# Designing a minibinder for a biotin carboxyl carrier protein

The target is the biotin carboxyl carrier protein subunit of a bacterial acetyl-CoA carboxylase.

Target sequence: MEQNFKVKVNDSLDFSIRSAQAEKLDLVNTSPSGYHILHKNKAFKAKLILDDFQKKQYTIRINSNTYQVTILDELDLLIEKMGFSSGNNKKMNHIKAPMPGIIIGLEIKEGDAIKEGDTLLILEAMKMENAITSPKDGIVKSIHIKLNDTVEKGKLLIELE

Starting binder: PSEEEMIEMMILILRFLAAVLRDRLENGDLSGEARRMIRRNAEILEAVIAGLERELAEIEARQ

The predicted pose of the binder on its target:
């Protein structure tokens, strides 16, 4: 009945949401891919750099900043989950950072017993809190980070037995 | 930037993209398959934008 969607910006920020209505933006086209935006009494210069609608991937520039947007529907999320499970099933013992950020919460200690879905830590990216959960039942073998550490995508955070 | 400012920027980013896609649907010379794909993408973006607007409104209400 309700559908779940995800949009990723710069591969580090996820939004999951049910369908809803959105307002239109005041937009003026100045060239095939160039635009001027008036929003809340501020003017922005925007450009569509990459349009890969088949892969649902777009790159846009707003003023001096570039953003990569990826749109995921329910099928894409299922495929991502299967790919994550397939790639992680044989090495589910290693919990790695899915994106760069700062450790702002650490919910576990070495030796703790945990269940699938338990929150292990909180990673802040772009001022958004991201809960990192356990992929399986297990025991915390080692913790490779501490509160306030800055981590890169792929950094080993927690090892399970 | 504040949580509100970050969410506002995300809304701006996604609204821009959705508007470009809607312009292509209205004024573009698209195959039927391309039109369906682009419409779907625009609908998803619009749904995410609305959710972000609700989240922003909730944050503003706390202040």
């Amino acid at each position: 009945m309700e559908q779940n969607f995800k949009v990723k910006v710069n591969d580090s920020l996820d939004f999951s949401i049910r369908s809803a209505q959105a307002e239109k933006l005041d937009l003026v086209n100045t060239s095939p891919s160039g635009y001027h935006i008036l929003h809340k009494n501020k003017a922005f210069k925007a450009k569509l750099i990459l349009d890969d609608f088949q892969k649902k991937q777009y790159t846009i520039r707003i003023n001096s900043n570039t953003y990569q947007v990826t749109i995921l529907d329910e099928l894409d999320l299922l495929i991502e989950k299967m790919g994550f499970s397939s790639g992680n099933n044989k090495k589910m013992n290693h919990i790695k950072a899915p994106m760069p950020g700062i450790i702002i919460g650490l919910e576990i200690k070495e030796g703790d017993a945990i269940k699938e879905g338990d929150t292990l830590l909180i990673l802040e990216a772009m001022k958004m809190e991201n809960a990192i959960t356990s992929p399986k039942d297990g025991i915390v073998k080692s913790i490779h980070i501490k509160l306030n550490d800055t981590v890169e995508k792929g950094k080993l955070l927690i090892e399970l037995e | 930037p504040s949580e509100e400012e970050m969410i506002e920027m995300m809304i701006l980013i996604l609204r821009f993209l959705a508007a470009v896609l809607r312009d292509r649907l209205e004024n573009g010379d698209l195959s039927g398959e391309a039109r369906r794909m682009i419409r779907r993408n625009a609908e998803i973006l619009e749904a995410v934008i609305a959710g972000l607007e609700r989240e922003l409104a909730e944050i503003e209400a706390r202040q």

All structures, and all verdicts on whether binding strengthens, weakens or holds, are computed rather than measured.

## Helix 2 and the target's strands

Problem: The starting binder is the first baseline. Its Arg40 hydrogen-bonds to target Gln3 and lies against Phe5, while its Leu52 meets target Phe15. What does Arg40Gln/Leu52Met do?

Solution: Predicted binding is essentially unchanged, so the baseline stays. Met52 still meets target Phe15, Gln40 only grazes target Asp73, and binder Asn41 loses target Lys56. The arginine's contacts appear dispensable.

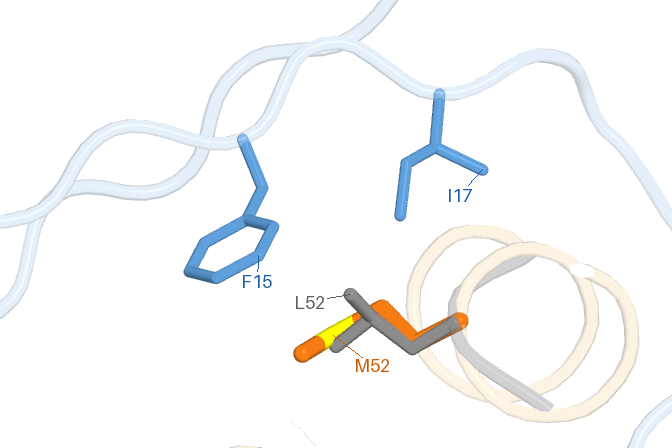
Leu52Met beside target Phe15 and Ile17, with the old binder laid onto the new pose, the old side chain gray, the new one orange and target residues blue. Dashes in these pictures mark polar contacts in a single prediction; the text follows the consensus of the predictions, so the two can differ.

Problem: Binder Ile38 rests on target Phe53. Binder Asn41 hydrogen-bonds to the target's Phe53 backbone and Tyr58, and touches Lys56 and Ile71. How does Ile38Leu/Asn41Ile fare?

Solution: The pair is expected to hurt and is dropped. The mutant has no reliable pose to inspect. Isoleucine cannot make the amide's hydrogen bonds, a plausible cause, though Leu38 may contribute.

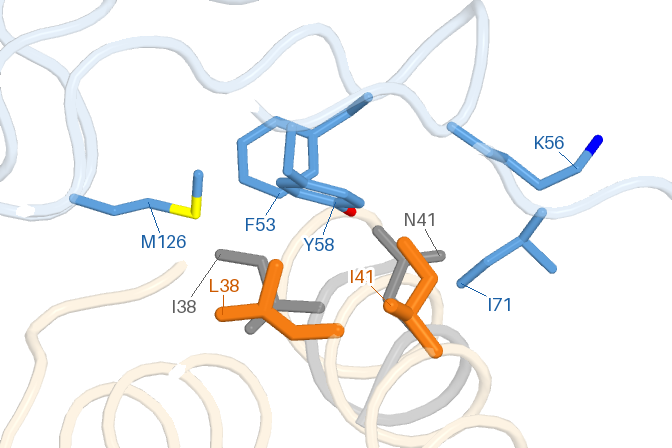
Ile38Leu/Asn41Ile near target Phe53, Lys56, Tyr58 and Ile71.

## Hydrophobic and polar contacts along both helices

Problem: Binder Leu17 sits against target Tyr58 and Val69, binder Gly51 skims target Ile17, and binder Glu53 lies near the like-charged target Glu23. What follows from Leu17Phe/Gly51Met/Glu53Arg?

Solution: This mutant is expected to hurt badly and is discarded. Its placement is uncertain. All three side chains grow, so crowding may outweigh any relief of charge repulsion, but no single substitution can be blamed.

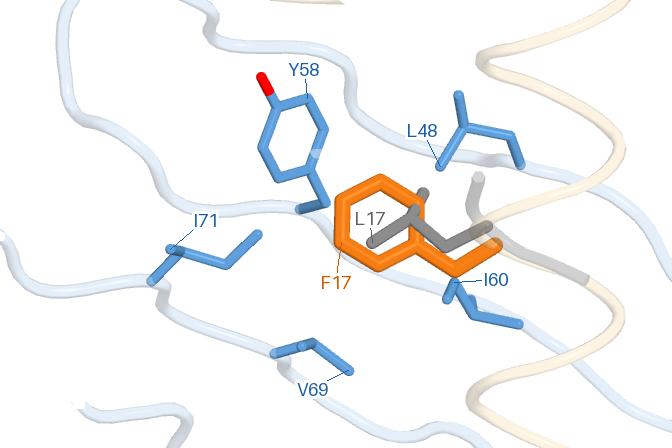
Leu17Phe among target Leu48, Tyr58, Ile60, Val69 and Ile71.

Problem: Binder Pro1 has no lasting target contact. Binder Arg15 forms a salt bridge with target Glu23 and leans on Leu25. What is the effect of Pro1Glu/Arg15Ile?

Solution: Neither gain nor loss is expected, and the baseline stands. Glu1 stays free, while Ile15 keeps target Leu25 without the salt bridge. That charge pair seems to add little, perhaps because water competes for both partners.

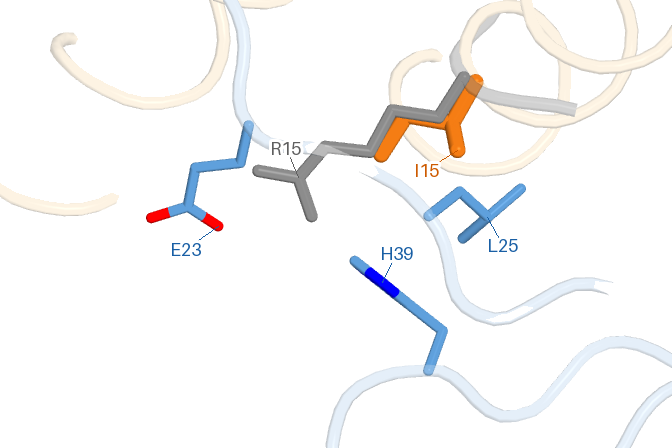
Arg15Ile beside target Glu23, Leu25 and His39.

Problem: Binder Phe16 nestles among target Leu27, Tyr35, Ile37, Ala46, Lys47 and Ile60. Binder Ala50 touches target Ala20 and Gln21. What happens with Phe16Asp/Ala50Val?

Solution: These substitutions are expected to hurt, and neither is kept. No dependable complex emerges. Aspartate would leave a largely hydrophobic pocket underfilled and bury a charge, a likely cost, although Val50 is not tested separately.

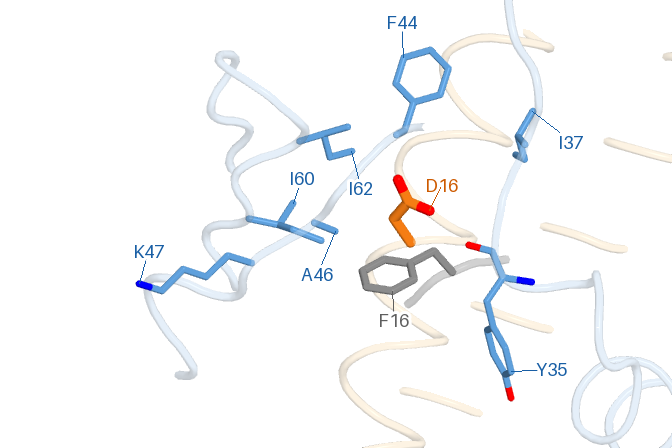
Phe16Asp near target Tyr35, Ile37, Ala46, Lys47 and Ile60.

Problem: Binder Ile13 contacts target Ile60, Ile62 and Tyr67, and binder Asn41 bonds to the target's Phe53 backbone and Tyr58. How does Ile13Val/Asn41Gln compare?

Solution: The mutant is expected to help and becomes the baseline. Val13 gives up target Ile60 but keeps its other neighbours. Gln41 preserves the hydrogen bonds and also lies against target Tyr58. Binder Met9, Phe16 and Ile44 gain target Tyr67, Leu48 and Asp73, respectively. The helices may settle more snugly, though the credit cannot be divided between the substitutions.

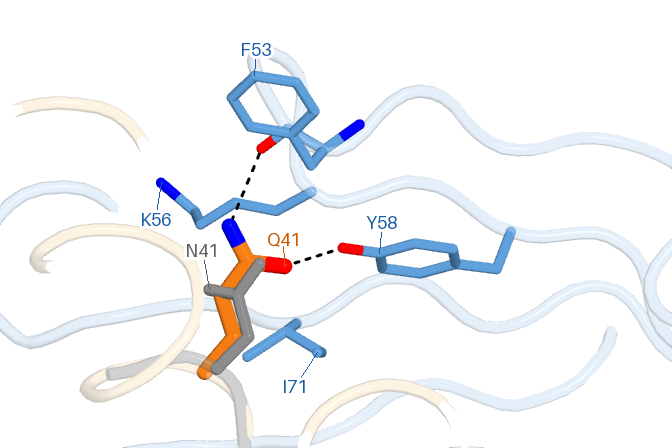
Asn41Gln with target Phe53, Lys56, Tyr58 and Ile71.

Problem: Binder Asp23 brushes target Tyr35, and binder Glu46 touches target Ala22. What comes of Asp23Ser/Glu46His?

Solution: Binding is expected to hold about level, so the baseline remains. Neither new residue makes a steady contact, and binder Phe16 and Ala50 lose target Leu27 and Ala20, respectively. These contacts are probably peripheral.

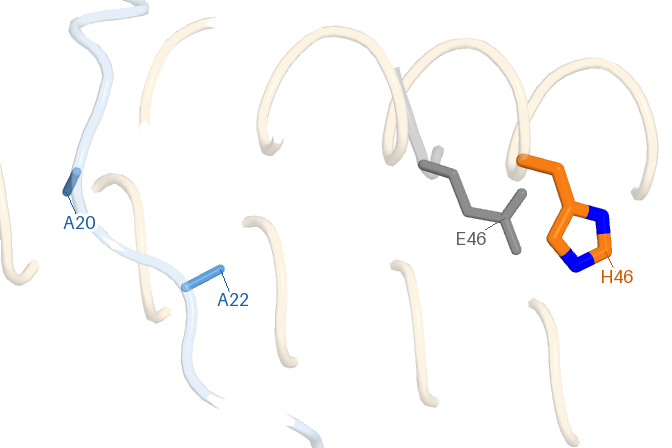
Glu46His near target Ala20 and Ala22.

Problem: In the baseline, binder Leu17 fits against target Tyr58, Ile60 and Val69. What does Leu17Arg do alone?

Solution: It is expected to hurt severely and is set aside. The binder cannot be placed with confidence. A long, charged side chain probably suits this hydrophobic patch poorly. With the earlier Phe17 mutant, this suggests a site sensitive to size as well as polarity.

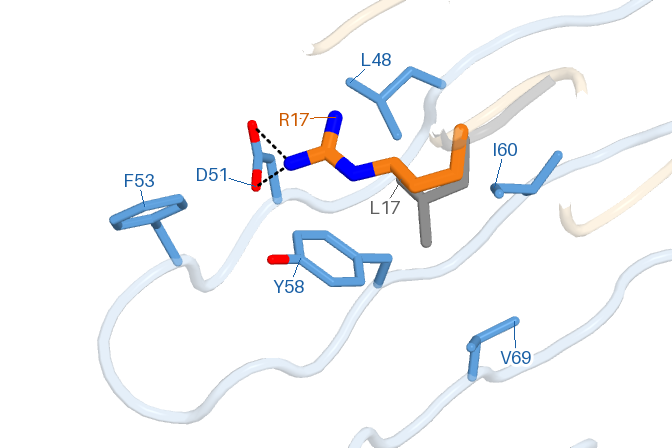
Leu17Arg near target Leu48, Tyr58, Ile60 and Val69.

## Helix 1 and its surroundings

Problem: Binder Arg15 still pairs with target Glu23 and touches Leu25. What is the outcome of Arg15Met?

Solution: This substitution is expected to help, and it joins the baseline. Met15 lies along target Glu23, Leu25 and His39, although binder Phe16 loses target Leu48. A long, flexible, uncharged chain seems to cover this surface better than arginine, reaching neighbours that the shorter isoleucine misses.

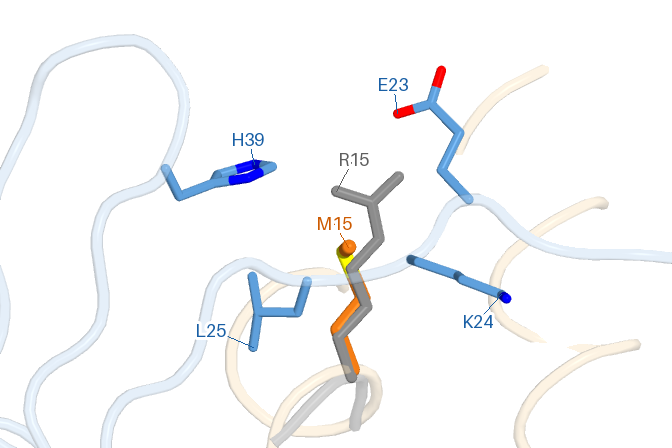
Arg15Met beside target Glu23, Lys24, Leu25 and His39.

Problem: Binder Leu14 contacts target Val69, binder Ala19 grazes target Leu27, and binder Gln41 bonds to the target's Phe53 backbone and Tyr58. How does Leu14Val/Ala19Glu/Gln41Val perform?

Solution: The combination is expected to hurt greatly and is not retained. Its pose is too uncertain to read. Losing the amide at binder position 41 is again a suspect, but a shorter residue at 14 or a charge at 19 could also matter.

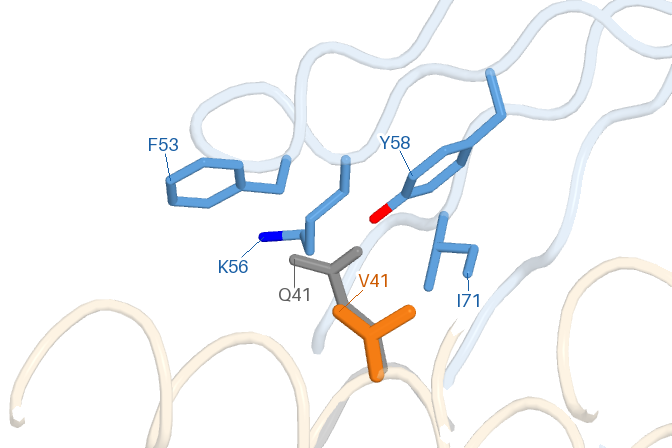
Gln41Val near target Phe53, Lys56, Tyr58 and Ile71.

Problem: Binder Met6 has no steady partner on the target. What does Met6Arg change?

Solution: The expected effect is neutral, leaving the baseline as it is. Arg6 finds no steady partner either, which probably explains the indifference.

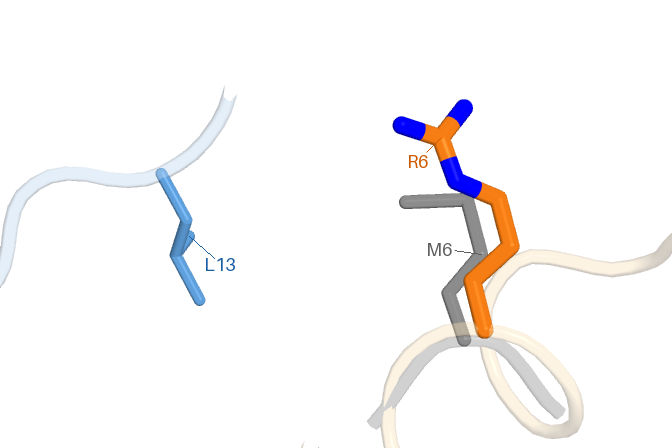
Met6Arg near target Leu13.

Problem: Binder Met6 and Ile7 make no lasting target contacts, while binder Met10 touches target Val9, Leu13 and Tyr67. What about Met6Arg/Ile7Leu/Met10Arg?

Solution: Together they are expected to help, and all three enter the baseline. Arg10 forms salt bridges with target Asp14 and Glu116, Arg6 hydrogen-bonds to that glutamate's backbone, and Leu7 stays clear of the target. Since Met6Arg alone is neutral, the gain appears to need at least one other substitution. Arg10's charge pairing is a plausible source, but it is not isolated.

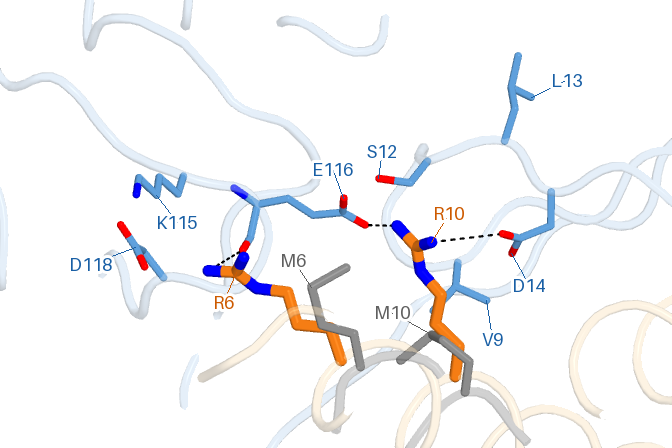
Met6Arg/Met10Arg near target Val9, Leu13, Asp14 and Glu116.

## Around target Phe53 and Tyr58, and beyond

Problem: Binder Gln41 hydrogen-bonds to the target's Phe53 backbone and Tyr58, and touches Lys56 and Ile71. What does Gln41Ile do by itself?

Solution: It is expected to hurt sharply, so glutamine stays. Ile41 retains only target Ile71. Binder Leu21 and Met37 lose target Tyr58 and Gln54, respectively, and binder Arg10 loses its bridge to target Glu116. New contacts, from binder Arg10 to target Ser12 and binder Phe16 to target Leu48, do not compensate. This single substitution suggests that the amide anchors helix 2 through its hydrogen bonds.

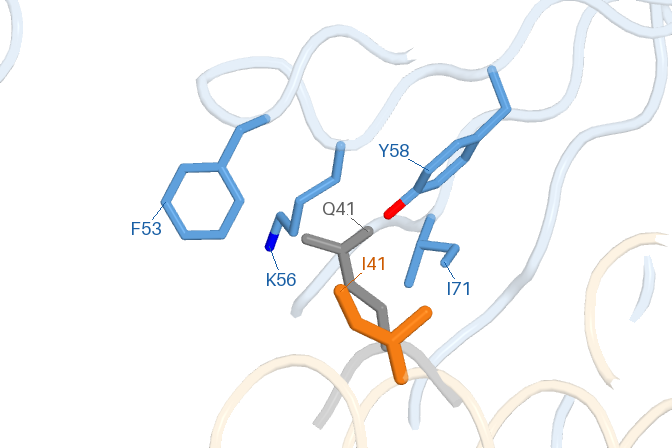
Gln41Ile with target Phe53, Lys56, Tyr58 and Ile71.

Problem: Binder Val13 meets target Ile62 and Tyr67, binder Ala34 meets target Phe53, and binder Val48 meets target Val7. What results from Val13Trp/Ala34Tyr/Val48His?

Solution: The mutant is expected to hurt and goes no further. Trp13 keeps the same neighbours and Tyr34 adds a hydrogen bond to target Gln54, but His48 has no steady contact. The pose shifts, and binder Met9, Met15 and Met37 lose target Tyr67, Glu23 and Phe53, respectively. The added bulk may push the helices out of place.

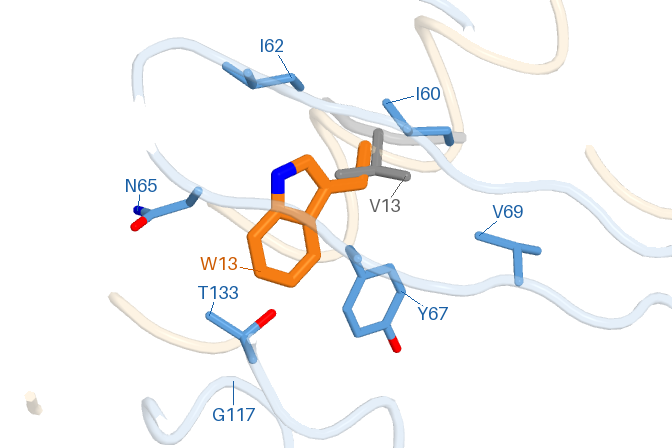
Val13Trp near target Ile60, Ile62, Tyr67 and Val69.

Problem: Binder Leu21 rests against target Tyr58, and binder Glu46 now only skims target Ala22. How does Leu21Ile/Glu46Val turn out?

Solution: Predicted binding hardly moves, and the baseline is retained. Ile21 keeps target Tyr58, and Val46 touches target Gln21 and Ala22. Binder Arg10 gains a hydrogen bond to target Ser12, and binder Phe16 reaches target Leu48. The contacts do not explain why no benefit follows.

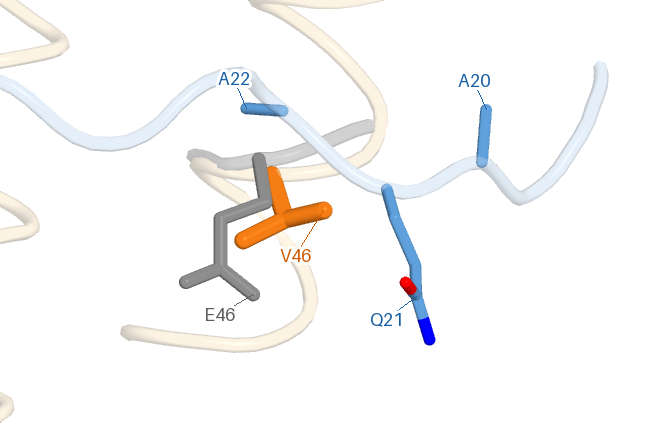
Glu46Val beside target Ala20, Gln21 and Ala22.

Problem: Binder Ala19 lightly touches target Leu27, and binder Gln41 bonds to the target's Phe53 backbone and Tyr58. What is the effect of Ala19Asp/Gln41Ala?

Solution: This pair is expected to hurt heavily and is left out. Asp19 hydrogen-bonds to the target's Leu25 backbone and contacts Leu27. Ala41 only brushes target Tyr58 and Ile71, and binder Arg10 loses its bridge to target Glu116. The missing amide fits the other results at position 41, though Asp19 may share the blame.

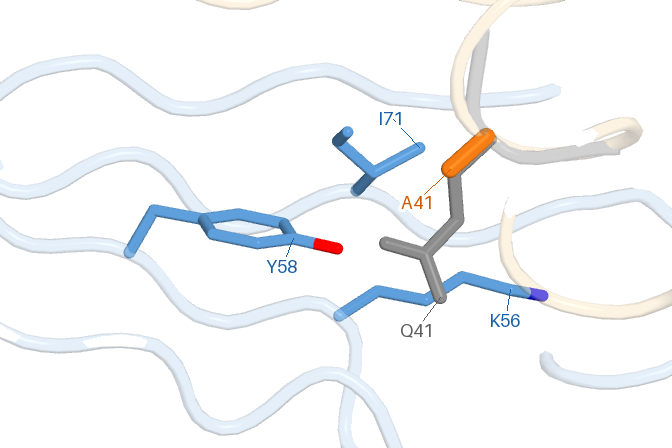
Gln41Ala near target Lys56, Tyr58 and Ile71, with the old binder laid onto the new pose.

## What the target wants from a binder

The best design carries Met6Arg/Ile7Leu/Met10Arg/Ile13Val/Arg15Met/Asn41Gln. It is expected to bind far better than the starting binder, and its interface is modelled with confidence.

Final binder: PSEEERLEMRILVLMFLAAVLRDRLENGDLSGEARRMIRRQAEILEAVIAGLERELAEIEARQ

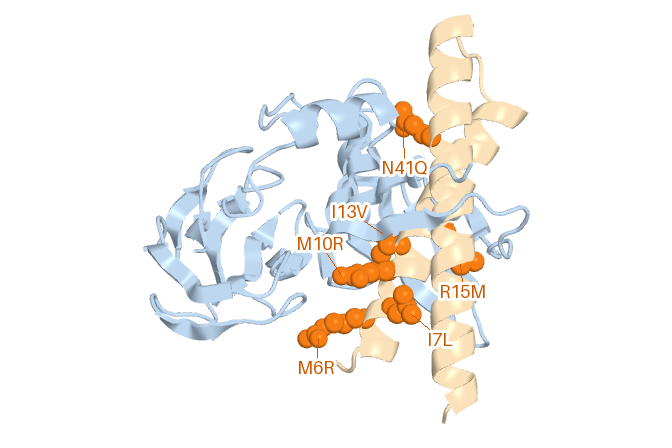
The whole final complex, with the target pale blue, the binder pale orange and side chains that differ from the start as orange spheres.

On helix 1, the predictions favor a hydrophobic core: binder Phe16 in the pocket around target Tyr35, Ile37 and Ile60, binder Leu17 against target Tyr58 and Val69, and a compact residue such as valine at binder position 13. Beside it, they favor methionine at position 15, along target Glu23, Leu25 and His39. Arginines at binder positions 6 and 10 suit the acidic patch of target Asp14 and Glu116, with support only as part of a combined change.

On helix 2, they favor an amide at binder position 41, glutamine in the best design, bonding to the target's Phe53 backbone and Tyr58. Nearby, binder Ala34, Met37 and Ile38 cover target Phe53, while binder Ile44 and Leu45 cover target Ile71. Binder positions 1, 21, 23, 40, 46 and 52 appear to tolerate the substitutions tried.

The predictions argue most directly against isoleucine at binder position 41 and arginine at 17. Combined mutants also caution against other nonpolar residues at 41, a charge at 16, and large aromatic rings at 13 or 17.